Target: ribosomal-protein-serine acetyltransferase.

Target sequence: MEHEGEIRMDPYGDSTVIGPGGLRLRRWREEDLPAVLRAYEDPAMRRWLAVQVSGPDGAADWLEAQRTGWAAGTRFAFAVTEGGREDELLGNVVMKQLDLVSGRAEMGYWTTAPARGRGVASRALAALTDWAFATFAEQGLIRLELLHQVDNVASCRVAEKCGFPLARVIPALPPDYPLDGHVHAREAPAAVAVSRPAGRRGEAAGTGGGRASGR

Starting minibinder: MSAASARDPARQFRRARRRFLEFLDQHEDRLREVGVSAEQIEQLRDAVRRAKGPSAAAIQGVFRRARRAMAGNEPAQIVLYRGRHVASGDDEPI

Here is the predicted structure of the unmutated complex.
Amino acid sequence: MEHEGEIRMDPYGDSTVIGPGGLRLRRWREEDLPAVLRAYEDPAMRRWLAVQVSGPDGAADWLEAQRTGWAAGTRFAFAVTEGGREDELLGNVVMKQLDLVSGRAEMGYWTTAPARGRGVASRALAALTDWAFATFAEQGLIRLELLHQVDNVASCRVAEKCGFPLARVIPALPPDYPLDGHVHAREAPAAVAVSRPAGRRGEAAGTGGGRASGR
Amino acid sequence: MSAASARDPARQFRRARRRFLEFLDQHEDRLREVGVSAEQIEQLRDAVRRAKGPSAAAIQGVFRRARRAMAGNEPAQIVLYRGRHVASGDDEPI
């Protein structure tokens, strides 16, 4: 890993993910920002998202936050588009708070108002889930979570469609979270879960060792 | 656009730290209800107060360490997750 002398480009810099029906997940770029601003004008975005983006300065800050997350290896946000018509922004899908020590990350998404009712969220979440486990399972990613308030029925349906069964109901936390929430979770595929993180063979630090499990 | 984003990363960090401390104050009773001791809550406040960094990323590090310290107490971890979201505003909400 000889990258210390360069401006740090993240090791995932050319990640383009092809999803079902020609859906594409790609890195966010400056020319997307007018569409991001338009997306955040929608009342549904204001209702379900805590972060609000307004004005050119807000959009620039938002883009920088996505780039910072990629560079830090903790947040991986993708613009969602359709193949052949890459100018139309359909939404955002993100894996966030990646923590390879615990093996967990969280999923999030939004769709633009014109893109709703077209299966975009489900297809984008499925594609990112496959990418996340393909990219990070050997480094220790074992579990993805998606959280939503109980009255966000659309998010609940998306989670179920994507193989994220309900794992837990979480209690309300007023004033910011006046209603209960759901945690939906998806475990790493069995074939991907065969390998342990590098460098830990022979130690009972992980799930391994029949010797340790006897106690 | 860079000049228009003249927000100071250190100011963003201090705002996130303040908001996280305010969140802990507001929800101490809930943390106690789910089994976090008063001593653990004060240790977390102290860790947040002492956090240093040029950006809000340092607060996320404190949050991740706090979640690890609460391993085995999922209700507590979820309260802290919501606190991080309130404090930083860089994640998509539930």
């Amino acid at each position: 890993m000889e990258h210390e002398g360069e401006i740090r480009m993240d090791p995932y810099g050319d990640s383009t993910v092809i999803g079902p029906g020609g859906l594409r997940l790609r890195r966010w770029r400056e020319e997307d920002l007018p569409a991001v601003l338009r997306a955040y004008e929608d009342p549904a975005m204001r209702r379900w998202l805590a972060v609000q983006v307004s004005g050119p300065d807000g959009a620039a800050d938002w883009l920088e936050a996505q780039r910072t997350g990629w560079a830090a290896g903790t947040r991986f946000a993708f613009a969602v588009t359709e193949g052949g018509r890459e100018d139309e922004l359909l939404g955002n899908v993100v894996m966030k708070q990646l923590d390879l020590v615990s093996g967990r990350a969280e999923m999030g998404y939004w769709t633009t108002a014109p893109a709703r009712g077209r299966g975009v969220a489900s297809r984008a979440l499925a594609a990112l889930t496959d990418w996340a486990f393909a990219t990070f399972a050997e480094q220790g990613l074992i579990r993805l979570e998606l959280l939503h308030q109980v009255d966000n029925v659309a998010s609940c349906r998306v989670a179920e469609k994507c193989g994220f069964p309900l794992a837990r109901v979480i209690p309300a936390l007023p004033p910011d979270y006046p209603l209960d929430g759901h945690v939906h979770a998806r475990e790493a595929p069995a074939a991907v879960a065969v390998s342990r993180p590098a460098g830990r063979r022979g130690e009972a630090a992980g799930t391994g060792g029949g010797r340790a499990s006897g106690r | 656009m860079s000049a228009a984003s003249a927000r100071d990363p250190a100011r963003q960090f201090r705002r996130a730290r303040r908001r996280f401390l305010e969140f802990l104050d507001q929800h101490e009773d809930r943390l106690r209800e789910v089994g976090v001791s008063a001593e653990q809550i004060e240790q977390l406040r102290d860790a947040v107060r002492r956090a240093k960094g040029p950006s809000a990323a340092a607060i996320q590090g404190v949050f991740r360490r706090a979640r690890r310290a609460m391993a085995g107490n999922e209700p507590a971890q979820i309260v802290l997750y919501r606190g991080r979201h309130v404090a930083s505003g860089d994640d998509e909400p539930i």

All structures and outcomes below are predictions from a structural model, and none has been checked by experiment.

## Variant 1: M1E+E92V

Binder Met1 has no steady contact with the target. Glu92, in the binder's C-terminal tail, hydrogen-bonds to target Asn92 and rests against Trp110.

Annotation // M1E+E92V // probably a worse binder.

The variant has no reliable pose, and the starting sequence remains the working design. Valine cannot replace the glutamate's hydrogen bond, which may matter, but the two changes cannot be judged separately.

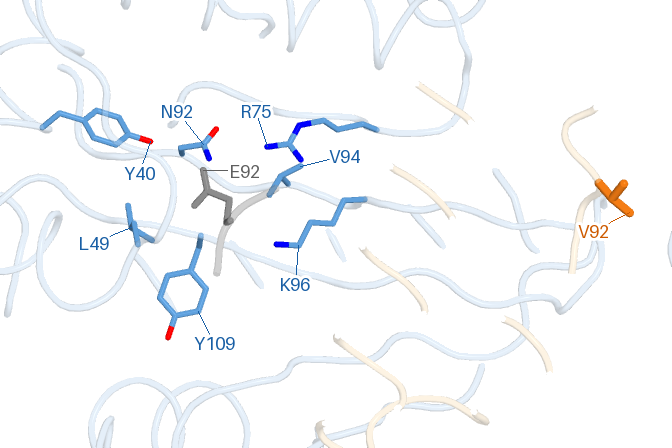
E92V overlaid on the earlier pose, with the old side chain gray, the new one orange, and target residues including Arg75, Asn92 and Lys96 blue. The close-ups each come from a single predicted structure, whose polar contacts are dashed; only those that persist from model to model count as bonds in the text.

## Variant 2: H27F

His27, on binder helix 1, lies against Leu173 in a target loop.

H27F vs. the working design: predicted to be much weaker.

The model cannot place this binder with confidence. Phenylalanine might seem a natural partner for leucine, so the result suggests that histidine's polar nitrogens or smaller ring matter here. His27 stays.

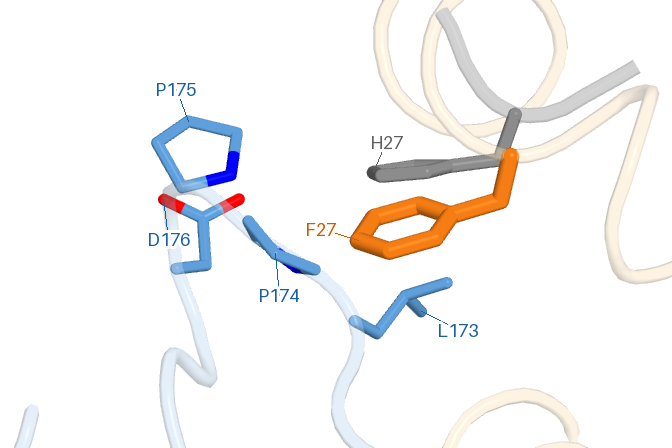
H27F overlaid on the earlier pose, beside target Leu173, Pro174, Pro175 and Asp176.

## Variant 3: V86M

Val86, on binder helix 4, touches target Asp176.

Judged against the working design, V86M confers about the same predicted binding.

Methionine keeps that contact and reaches target Tyr177. Binder Tyr81 trades packing against target Glu106 for a hydrogen bond to Glu145, and binder Pro93 gains target Tyr109 and Leu146. The added contacts bring no clear benefit, perhaps because ordering a flexible side chain has a cost. Val86 is retained.

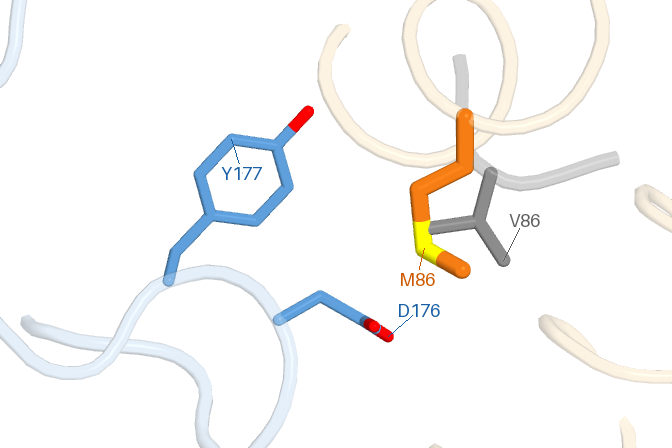
V86M with target Asp176 and Tyr177.

## Variant 4: H27N

Binder His27, the helix 1 neighbour of target Leu173, now becomes a small amide.

Annotation // H27N // probably a much worse binder.

No dependable pose emerges, and the change is dropped. Neither a nonpolar ring nor a smaller polar group substitutes for histidine, so the site probably needs its particular combination of shape and polarity.

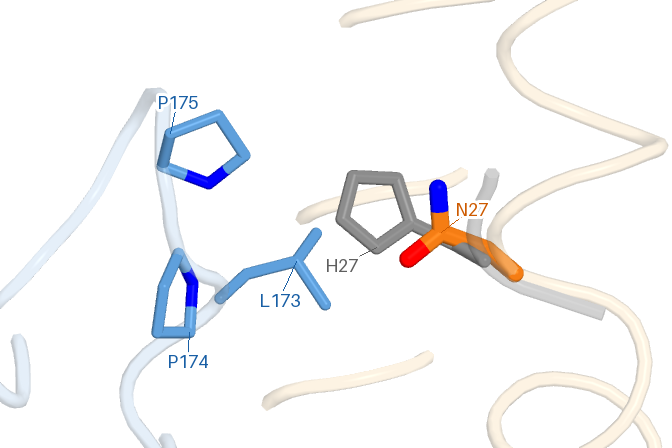
H27N overlaid on the earlier pose, beside target Leu173, Pro174 and Pro175.

## Variant 5: F23D

Phe23, a turn earlier on binder helix 1, also presses against target Leu173.

F23D vs. the working design: expected to be far weaker.

The binder's placement becomes uncertain. Aspartate removes a broad hydrophobic surface and puts a charge beside leucine, where shedding its water would probably go uncompensated. Phe23 stays.

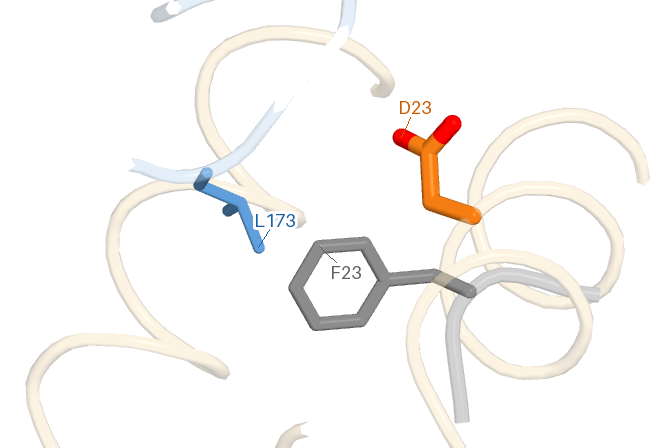
F23D with target Leu173.

## Variant 6: Q26R

Gln26, on binder helix 1, sits against target Pro175.

Judged against the working design, Q26R confers improved predicted binding.

Arginine preserves the proline contact and adds a salt bridge to target Asp176, which also gains a hydrogen bond from binder His27. A long side chain with a positive tip likely suits this pairing of proline and aspartate. The gain comes despite binder Arg67 now lying near the like charge of target Arg104. Q26R enters the working design.

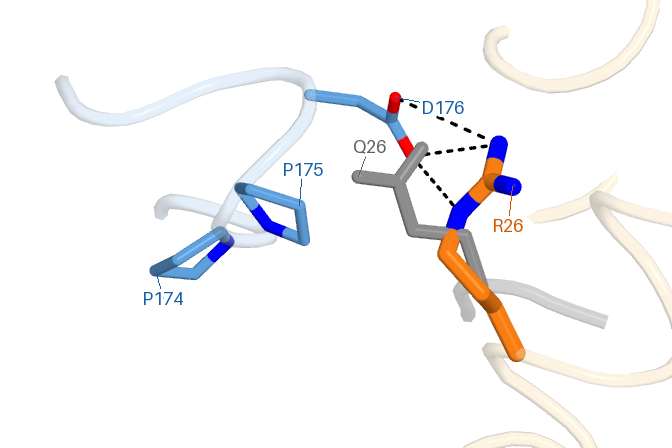
Q26R with target Pro174, Pro175 and Asp176.

## Variant 7: I94P

Ile94, the binder's C-terminal residue, only grazes target Tyr109 and Ser155.

Annotation // I94P // probably a far worse binder.

The model settles on no trustworthy pose. Such light contacts do not explain so large a loss. Proline restricts the backbone and removes its amide hydrogen, which may keep the tail from seating. Ile94 is kept.

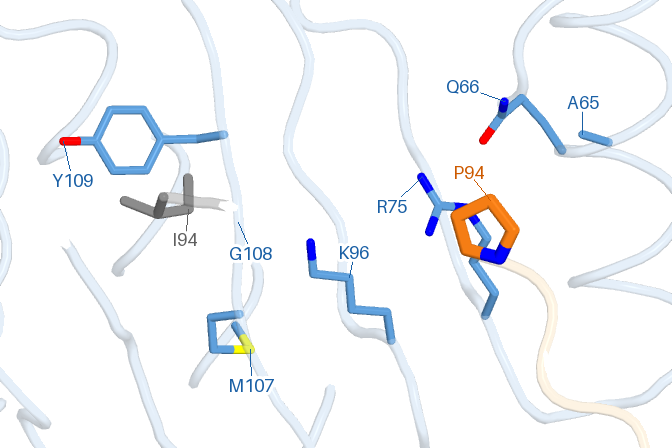
I94P overlaid on the earlier pose, with target residues including Met107, Gly108 and Tyr109.

## Variant 8: R30L

Arg30, on binder helix 1, lies along target Leu173.

R30L vs. the working design: much weaker in the prediction.

There is no reliable complex to inspect. Leucine offers hydrophobic surface, but it lacks arginine's reach and hydrogen-bond donors, either of which may be needed beside this target loop. Arg30 stays.

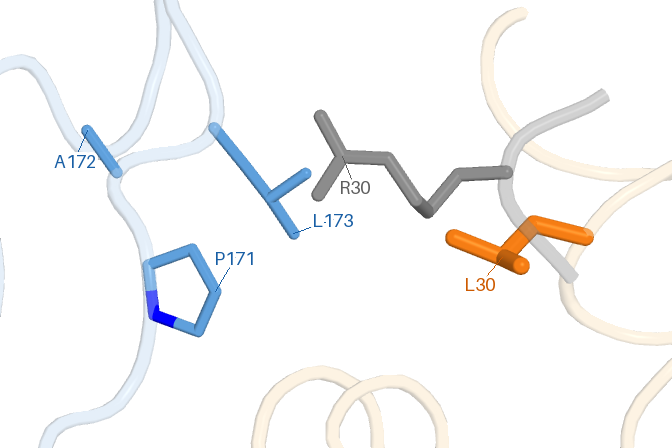
R30L with target Pro171, Ala172 and Leu173.

## Variant 9: E74N

Glu74, on binder helix 4, rests against target Arg168 and forms a salt bridge with it.

Judged against the working design, E74N confers sharply diminished predicted binding.

The variant cannot be docked convincingly. Asparagine is shorter and uncharged, so loss of the salt bridge is the likely cause. Glu74 is retained.

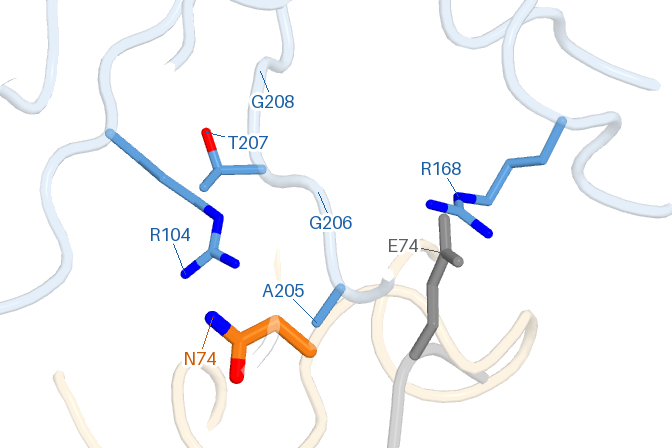
E74N with target residues including Arg104 and Arg168.

## Variant 10: F23K

In the working design, binder Phe23 touches both Leu173 and Asp176 of the target.

Annotation // F23K // probably a much worse binder.

The pose is again unresolved, even though lysine could in principle pair with Asp176. Both charges fare badly at this position, which points to hydrophobic packing as the ring's main contribution. The change is dropped.

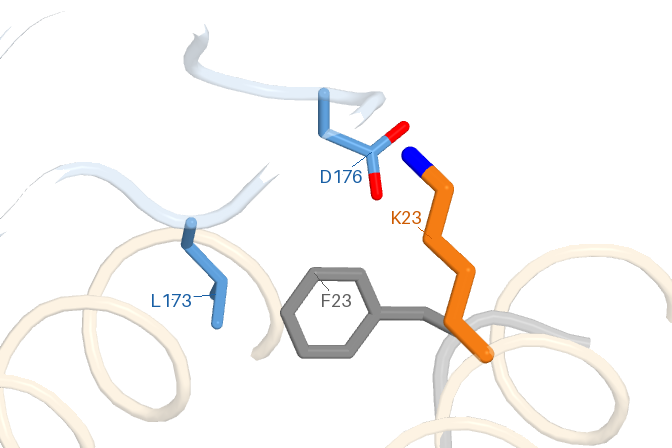
F23K overlaid on the earlier pose, beside target Leu173 and Asp176.

## Variant 11: P9Q

Pro9, early in binder helix 1, makes no consistent target contact.

P9Q vs. the working design: predicted to be stronger.

Glutamine itself only brushes target Thr68. Elsewhere, binder Ser5 gains a hydrogen bond to target Glu64, and the backbone of binder Pro93 gains one to target Ser155. Binder Asp8 also comes close to the like-charged target Asp61. The benefit is probably indirect, with removal of proline letting this end of the helix settle against the target. P9Q is carried forward.

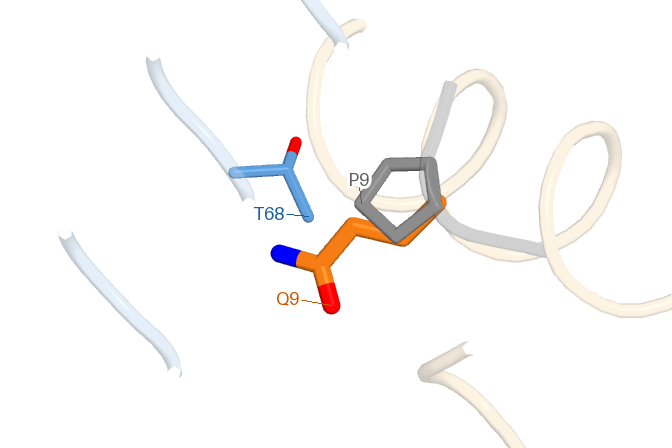
P9Q near target Thr68, with the old binder overlaid on the new pose.

## Variant 12: D8R+R64L

Asp8, on binder helix 1, touches target Glu64 and sits near the negative charge of Asp61. Arg64, on binder helix 3, makes only marginal contact with target Asp99.

Judged against the working design, D8R+R64L confers improved binding in the model.

Arg8 lies against target Ala60 and forms a salt bridge with Asp61, while Leu64 meets target Gln97 and Asp99. Binder Arg30 gains a hydrogen bond to the backbone of target Ala172. In the binder's tail, Asp90 loses its salt bridge to target Lys96, and Asp91 its hydrogen bond to the backbone of target Val51. Turning repulsion into attraction is a plausible benefit, as is the leucine packing, but neither is tested alone. Both changes are kept.

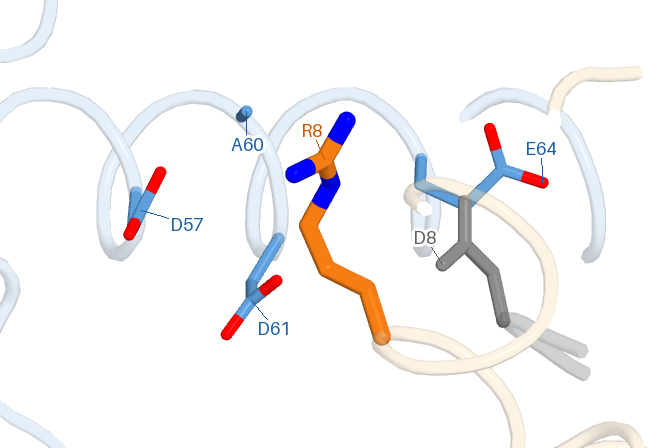
D8R with target Asp57, Ala60, Asp61 and Glu64.

## Variant 13: R84F

Arg84, on binder helix 4, touches target Gln97 and forms a salt bridge with Glu106, while lying near the positive charge of Lys96.

Annotation // R84F // probably a better binder.

Phenylalanine keeps the Gln97 contact and gives up both charge interactions. Binder Asp90 regains its salt bridge to target Lys96, binder Tyr81 reaches Gln97, and binder Ser5 hydrogen-bonds to target Arg67. Relief of the repulsion near Lys96 may outweigh the lost pairing with Glu106. R84F joins the working design.

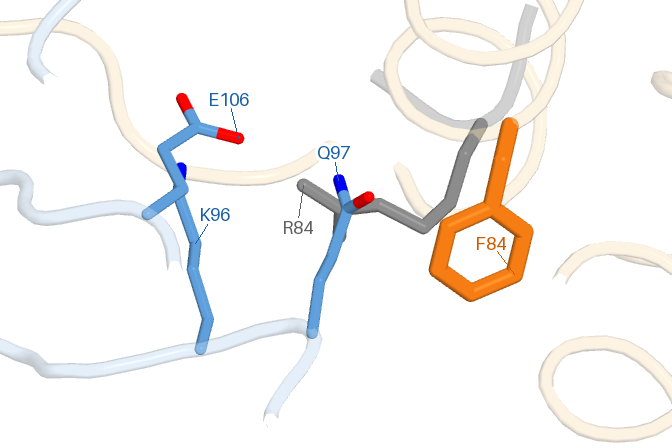
R84F with target Lys96, Gln97 and Glu106.

## Variant 14: I94V

Binder Ile94 now nestles against Ala44, Met45 and Trp48 in a helical part of the target.

I94V vs. the working design: predicted to be about equivalent.

Valine keeps Ala44 and Trp48, loses Met45, and adds target Leu49 and Trp110. Its backbone hydrogen-bonds to that of target Tyr109, and binder Pro93 comes to rest against target Ser155. The smaller side chain seems to exchange one adequate fit for another. Ile94 stays.

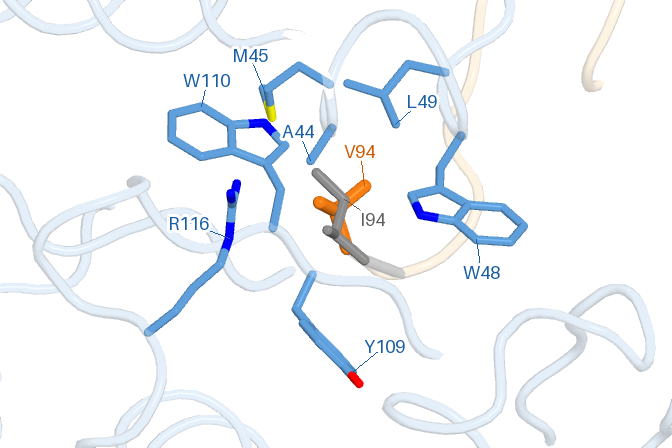
I94V with target residues including Ala44, Trp48, Leu49, Tyr109 and Trp110.

## Variant 15: I94A

Binder Ile94, still against target Ala44, Met45 and Trp48, has its side chain cut back to a methyl group.

Judged against the working design, I94A confers essentially no change in predicted binding.

Alanine touches target Trp48 and Trp110 and makes the same backbone hydrogen bond to Tyr109. With valine and alanine tolerated and proline heavily penalised, the backbone probably matters more here than side-chain bulk. The working design is unchanged.

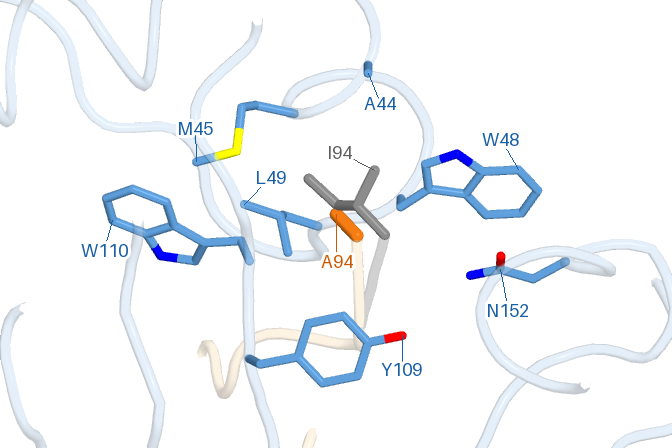
I94A with target residues including Trp48, Tyr109 and Trp110.

## Variant 16: Y81N

Tyr81, on binder helix 4, contacts target Gln97, Glu106 and Leu147 and hydrogen-bonds to Glu106.

Annotation // Y81N // probably a better binder.

Asparagine keeps a hydrogen bond to Glu106 without the ring's packing. Target Gln97 gains a contact with binder Phe63 and a hydrogen bond with binder His85. Target Tyr177 loses its contact with binder Val86 and its hydrogen bond to the backbone of binder Arg82. The smaller residue may let its neighbours close in around Gln97. Y81N is kept.

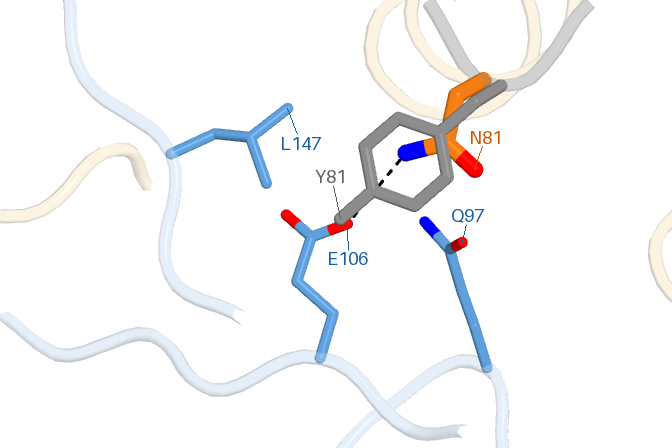
Y81N with target Gln97, Glu106 and Leu147.

## The resulting design

The best design of the series carries D8R+P9Q+Q26R+R64L+Y81N+R84F. It is predicted to bind far better than the start, and its interface is modelled with confidence.

Final sequence: MSAASARRQARQFRRARRRFLEFLDRHEDRLREVGVSAEQIEQLRDAVRRAKGPSAAAIQGVFLRARRAMAGNEPAQIVLNRGFHVASGDDEPI

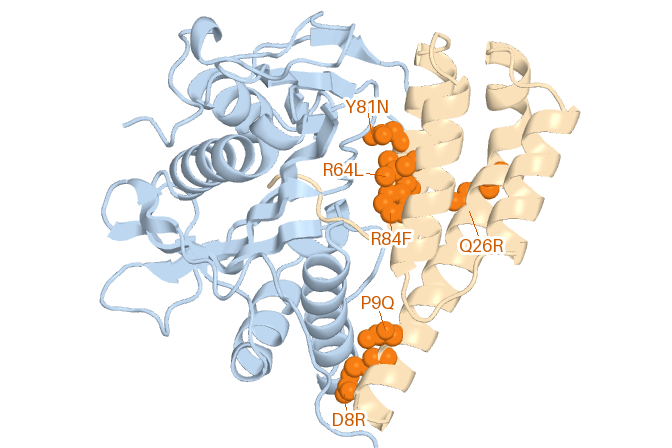
The whole final complex, with the target pale blue, the binder pale orange, and side chains that differ from the start as orange spheres.

## What the predictions favor

Around the target loop bearing Leu173 and Asp176, the predictions favor a hydrophobic ring at binder position 23, histidine at 27, and arginines at 26 and 30. Together these combine packing with polar bonds to the loop. Nearby, target Arg168 is best met by an acidic side chain at binder position 74.

The acidic target helix bearing Asp57, Asp61 and Glu64 favors glutamine over proline at binder position 9. It also appears to suit arginine at 8, although that change is tested only together with leucine at 64. Near target Lys96, Gln97 and Glu106, the preference is for an uncharged ring at binder position 84 and a small hydrogen-bond donor at 81. Binder position 86 accepts valine or methionine, and 94 accepts isoleucine, valine or alanine.

The predictions argue against either charge at binder position 23, phenylalanine or asparagine at 27, leucine at 30, asparagine at 74 and proline at 94. Glu92 is also worth keeping, though the evidence comes only from a paired change.